Scientist: How does a nanobody grip a surface where acidic helices, exposed hydrophobic side chains and strand backbone lie close together? That is the problem at this site on MraZ, a transcriptional regulator from Bacteroidales.

The target sequence: MVRFYGTASGKVDDKGRIVLPAAFRDAMVRGGAENMTLIVKMNVQQCCIDLFPAEEWERRSEKVLDNIDPELNAGDAMFWTKYNDGVSTLVPDGKLGRLSIPSELLASAGITKEVVFGGVGYKLQIWNPETRKASLLSEEEFKQTALRLSERK

The starting nanobody: QVQLQQSGGGLVQAGGSLRLSCAASGRTFSYRTMGWFRQAPGKEREFVGGISSGGGSTTYADSVRGRFTISRDDAKATVYLQMNSLKPEDTAVYYCATRLGYPSDWSAHNFFIWGQGTQVTVSS

Colleague: Each kind of surface calls for different chemistry. The structures and every gain or loss of binding here are computed, with no measurement to confirm them. Numbering runs sequentially along each chain and follows no antibody scheme.

Scientist: If the binder carries Arg99 to Phe and His109 to Val, both in CDR3, does it bind more strongly?

Colleague: No, binding is predicted to weaken. Phe99 reaches target Ile39, but position 109 loses its backbone hydrogen bond to target Thr37 and its contact with target Val91. Either mutation could be responsible, and the start remains the working design.

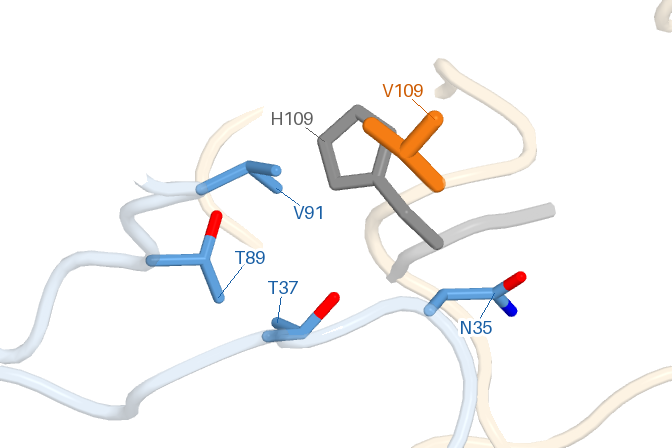
His109 to Val near target Thr37 and Val91, with the old side chain gray, the new one orange and target residues blue. Here and below, any dashes link polar atoms that lie close in one sampled model; the text counts only contacts that most of the models share.

Scientist: Rank Phe112 to Trp, also in CDR3, against the working design.

Colleague: They look equivalent in the prediction, so Phe stays. Trp keeps the contacts with target Ile39, Ala54, Glu58 and Thr89, reaches target Trp57 and hydrogen-bonds to Glu58. Losses elsewhere, including binder Val2's backbone bond to target Glu62, may offset that.

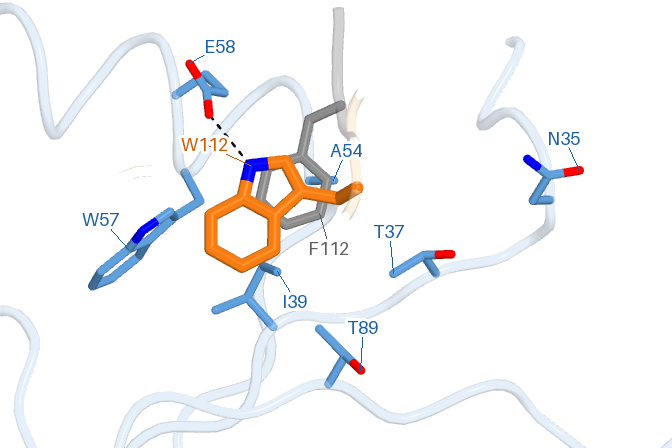
Phe112 to Trp among target Ile39, Ala54, Trp57 and Glu58.

Scientist: Does Thr28 to Tyr in CDR1, together with Phe112 to Trp, give the target a stronger partner?

Colleague: Yes, a stronger predicted partner, and both mutations carry forward. Thr28 rests against target Leu65; Tyr also meets target Glu62 and hydrogen-bonds to target Asp66. Trp112 again bonds to target Glu58. Since Trp alone changes little, Tyr28 seems to make the difference, at least in its company.

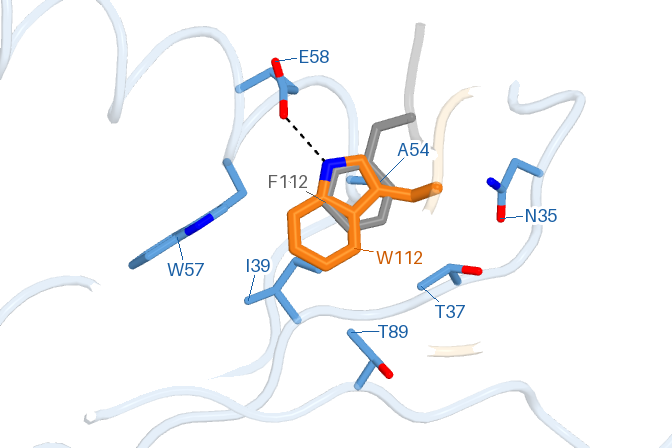
Phe112 to Trp beside target Thr37, Ile39, Trp57 and Glu58.

Scientist: What do you anticipate from Arg99 to Gln?

Colleague: Essentially no change in computed binding. Both side chains only graze target Glu58, so the charge apparently contributes little in this design. Arg stays.

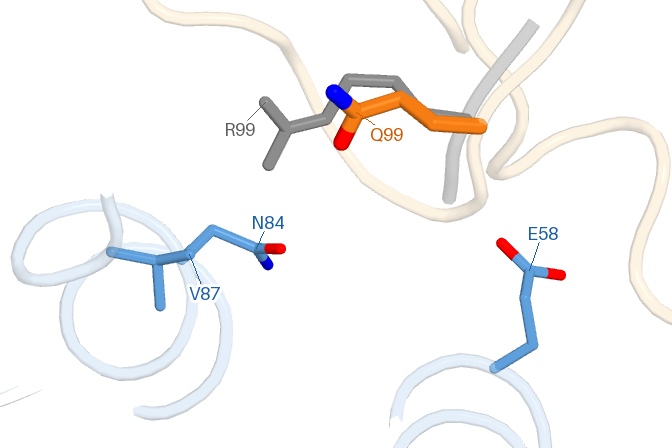
Arg99 to Gln near target Glu58, Asn84 and Val87.

Scientist: Would Leu100 to Thr in CDR3 strengthen binding?

Colleague: No, it is expected to stay about the same. Leu lies against target Glu58 and Ser61, with a backbone bond to Glu58. Thr instead hydrogen-bonds to target Trp57 and Asn84 and touches target Trp80. It looks like an even trade, and Leu remains.

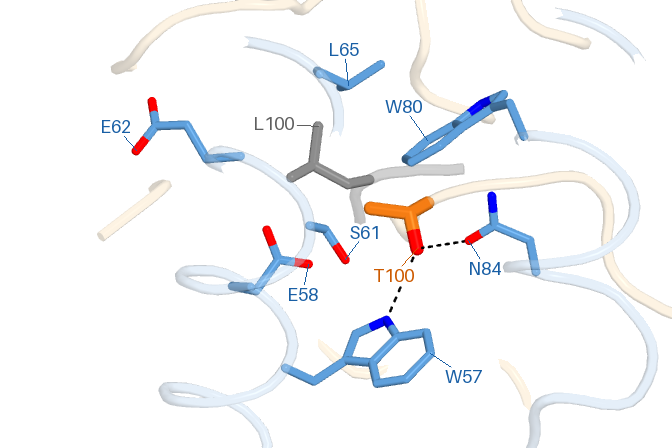
Leu100 to Thr among target Trp57, Glu58, Trp80 and Asn84.

Scientist: Which binds more strongly, Trp112 to Thr or the working design?

Colleague: The working design, by prediction, so Trp is kept. Thr still hydrogen-bonds to target Glu58 but no longer reaches target Thr37, Ile39, Trp57 or Thr89. That suggests the ring's broad coverage matters beyond the hydrogen bond.

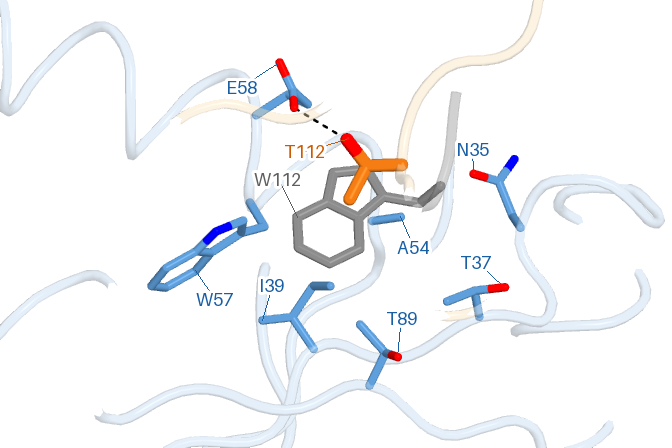
Trp112 to Thr with target Ile39, Trp57, Glu58 and Thr89.

Scientist: Can you check whether Asn110 to Arg in CDR3 makes a stronger partner?

Colleague: It does in the model, and it joins the working design. Asn bonds to target Thr89, whereas Arg lies along target Ser88 and bonds to the backbone of target Gly86 and Val87. A long side chain with several hydrogen-bond donors plausibly suits those carbonyls. Binder Arg99 and Ser104 also gain bonds to that backbone.

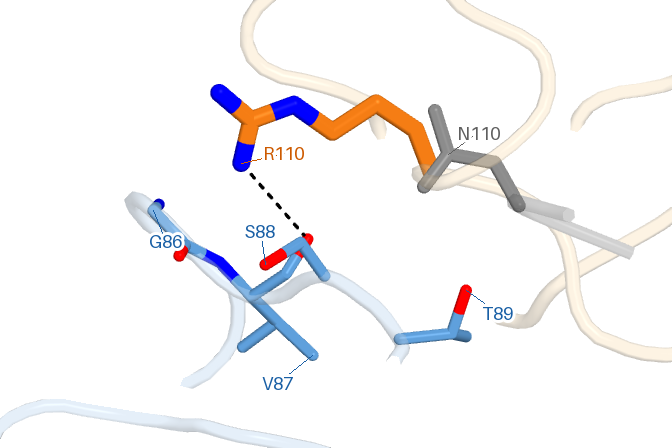
Asn110 to Arg beside target Gly86, Val87, Ser88 and Thr89.

Scientist: What would you expect from Tyr28 to Thr, Met34 to Thr and Trp112 to Phe together?

Colleague: A large predicted decline, so none is kept. The variant has no reliable placement on the target. Two mutations undo the earlier gain, removing the side chains that bond to target Asp66 and Glu58. Binder Met34 makes no lasting target contact, but this position usually faces a nanobody's core, so Thr might unsettle CDR1.

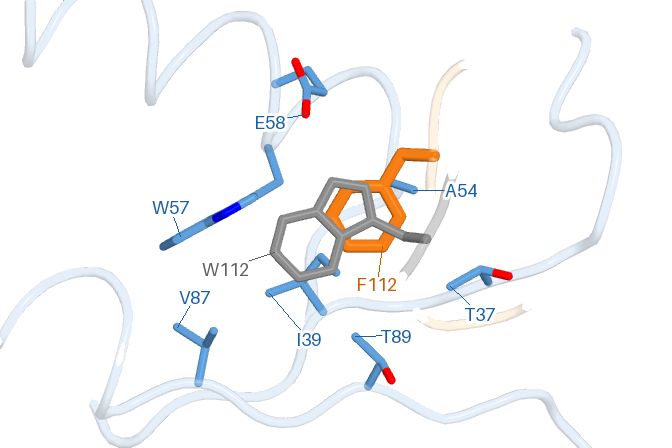
Trp112 to Phe with target Ile39, Trp57, Glu58 and Val87.

Scientist: With Tyr31 to Val and Arg32 to Ile in CDR1, does binding get stronger?

Colleague: No, it is predicted to weaken sharply, and the working design stands. Tyr31 covers target Leu65, Pro70 and Glu71, while Arg32 forms a salt bridge with target Glu58. Losing the ring, the charge or both may explain it, but the variant's pose is too uncertain to tell.

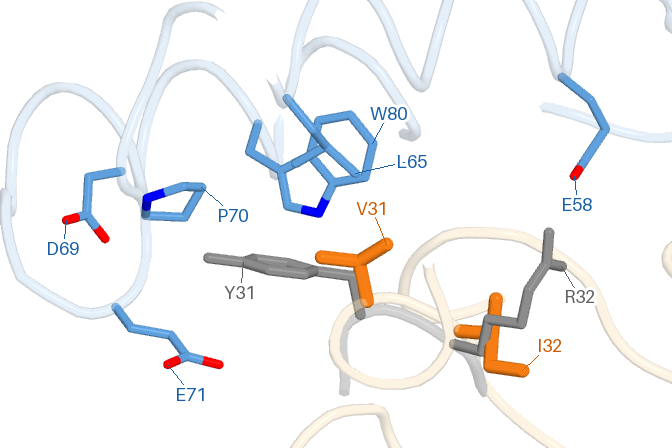
Tyr31 to Val and Arg32 to Ile, laid onto the earlier design's pose, near target Glu58, Leu65 and Pro70.

Scientist: How does Tyr31 to Phe, with Tyr102 to Arg in CDR3, rank against the working design?

Colleague: Neither leads in predicted binding, so both tyrosines stay. Phe31 keeps the contacts with target Leu65, Pro70 and Glu71, suggesting that the hydroxyl is dispensable. Binder position 102 only brushes target Asn84 either way.

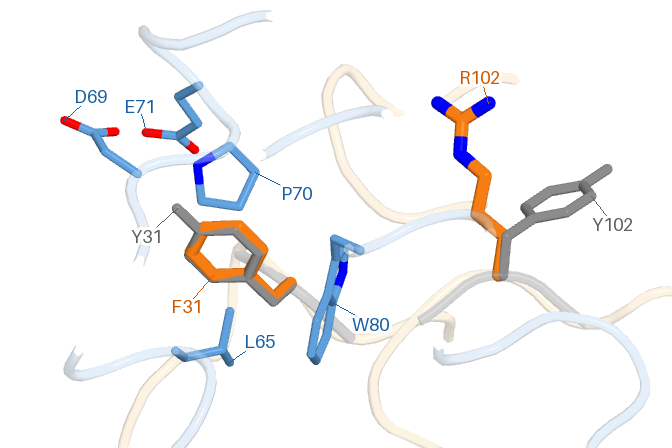
Tyr31 to Phe and Tyr102 to Arg, shown with target Leu65, Pro70 and Glu71.

Scientist: Do Ser104 to Thr and Arg110 to Asn, both in CDR3, give a stronger partner?

Colleague: No, a weaker one in the model, and neither is adopted. Both positions lose their bonds to the target backbone around Gly86, as does binder Arg99, while Asn110 returns to target Thr89. This fits the earlier benefit of Arg110, though Thr104 may share the blame.

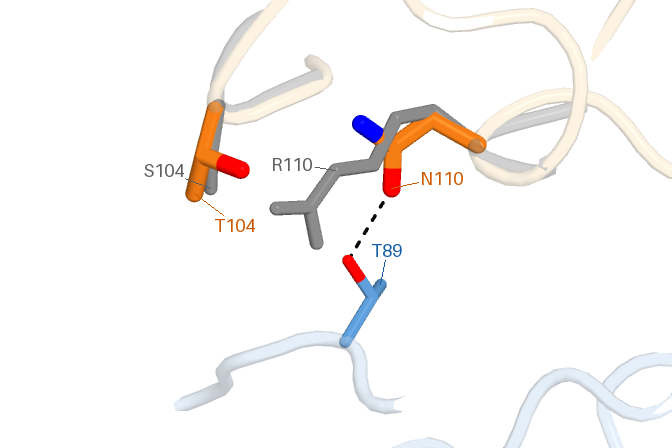
Arg110 to Asn and Ser104 to Thr with target Thr89, the old binder laid onto the new pose.

Scientist: What outcome do you anticipate for Tyr28 to Leu with Leu100 to Thr?

Colleague: A steep decline in computed binding, with no dependable pose, so both are dropped. Leu28 cannot make tyrosine's side-chain bond to target Asp66, and Thr100 offers less surface for target Glu58 and Trp80. Thr100 is tolerated in an earlier design, which casts suspicion on Leu28, but that design lacks Arg110.

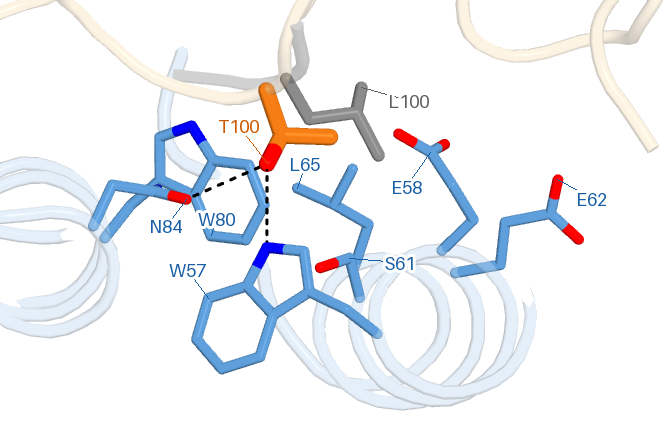
Leu100 to Thr with target Glu58, Ser61, Leu65 and Trp80.

Scientist: If CDR3 carries Leu100 to Phe, Ala108 to Glu and His109 to Asn, does binding strengthen?

Colleague: Yes, it is predicted to, and all three carry forward. Phe100 keeps leucine's contacts with target Glu58 and Trp80 and adds target Ser61, Glu62 and Leu65. Position 108 has no steady contact before or after, and Asn109 preserves histidine's backbone bonds with target Thr89. The ring's wider reach is a plausible cause, though no variant isolates it.

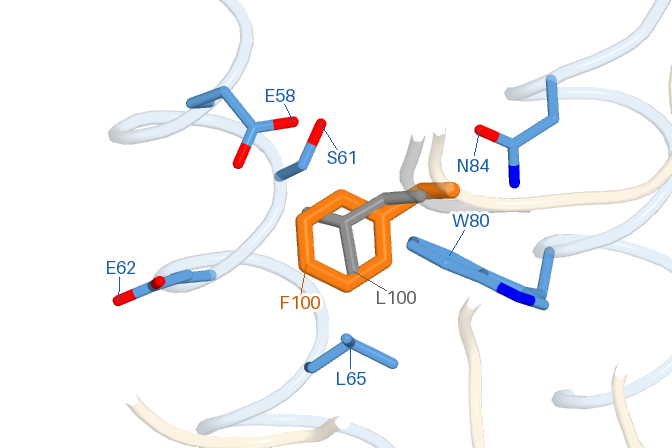
Leu100 to Phe among target Glu58, Ser61, Glu62, Leu65 and Trp80.

Scientist: Rank Ser30 to Val in CDR1, with Gly101 to Asn in CDR3, against the working design.

Colleague: The working design is predicted to bind far more strongly, and it stays. Val30 and Asn101 make fuller contact with target Glu71 and Asn84, respectively. Yet binder Arg99 loses its bonds to the backbone of target Asn84 and Val87, and binder Asn109 loses its backbone pairing with target Thr89. Perhaps the loop's shape depends on glycine, although Val30 could also contribute.

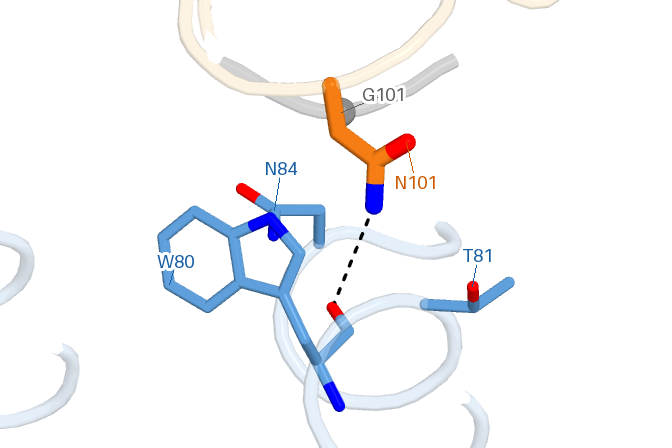
Gly101 to Asn beside target Trp80, Thr81 and Asn84.

Scientist: Does Thr33 to Ser in CDR1 make a stronger partner?

Colleague: No, an equivalent one by prediction. Neither residue holds a contact with the target, so the lost methyl group seems unimportant. Thr remains.

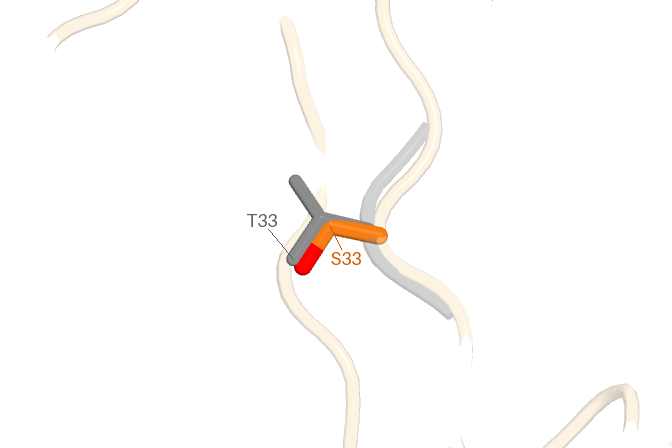
Thr33 to Ser, with no target residue close enough to be drawn.

Scientist: What would Arg32 to Leu with Asn109 to Arg do?

Colleague: Predicted binding falls sharply, so neither is kept. Leu32 cannot form the salt bridge to target Glu58, and Arg109 might disturb the backbone pairing with target Thr89. Without a trustworthy pose, both explanations are tentative.

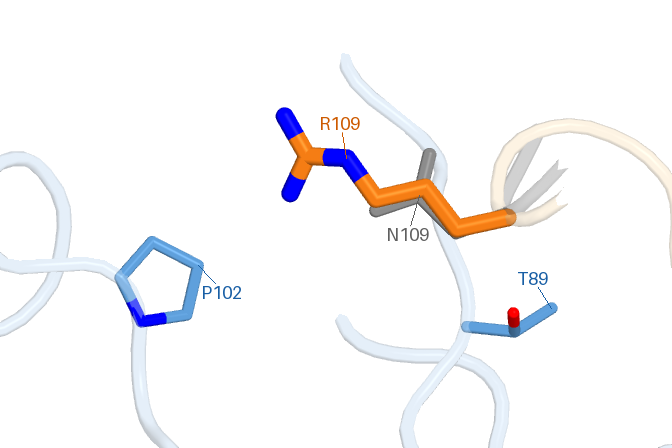
Asn109 to Arg, laid onto the earlier design's pose, near target Thr89 and Pro102.

Scientist: Which design comes out best overall?

Colleague: The one with Thr28 to Tyr, Leu100 to Phe, Ala108 to Glu, His109 to Asn, Asn110 to Arg and Phe112 to Trp. It is predicted to bind far better than the start, with a confidently modelled interface.

Its sequence: QVQLQQSGGGLVQAGGSLRLSCAASGRYFSYRTMGWFRQAPGKEREFVGGISSGGGSTTYADSVRGRFTISRDDAKATVYLQMNSLKPEDTAVYYCATRFGYPSDWSENRFWIWGQGTQVTVSS

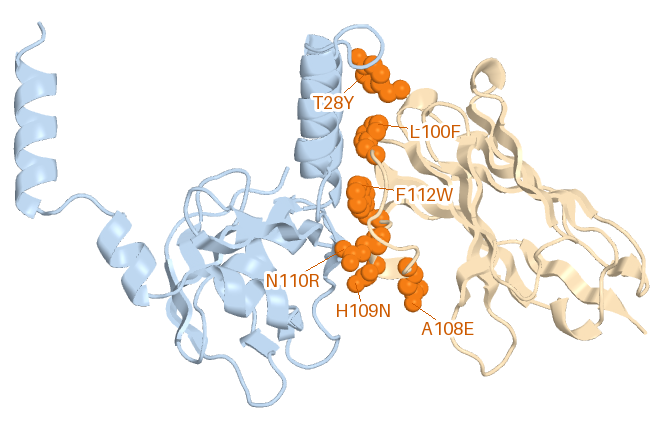
The whole final complex, with the target pale blue, the binder pale orange and side chains that differ from the start as orange spheres.

Scientist: So what does this target want from a binder?

Colleague: The predictions favor aromatic rings across its helices: Tyr28 against target Leu65 and bonded to target Asp66, Tyr or Phe at 31 near target Pro70, Phe100 reaching target Trp80, and Trp112 spanning target Ile39, Trp57 and Glu58. Binder Arg27 and Arg32 pair with target Asp66 and Glu58, though Arg27 is never varied. From target Asn84 to Thr89, the models favor Arg at binder position 110, alongside backbone hydrogen bonds involving binder positions 99 and 109.

They disfavor shrinking binder position 112 to Thr. Variants that remove the ring at 28 or 31, the charge at 32 or the glycine at 101 also fare badly, though always with other mutations present. Added local contact is not enough to improve predicted binding, so check what the rest of the interface gives up for it.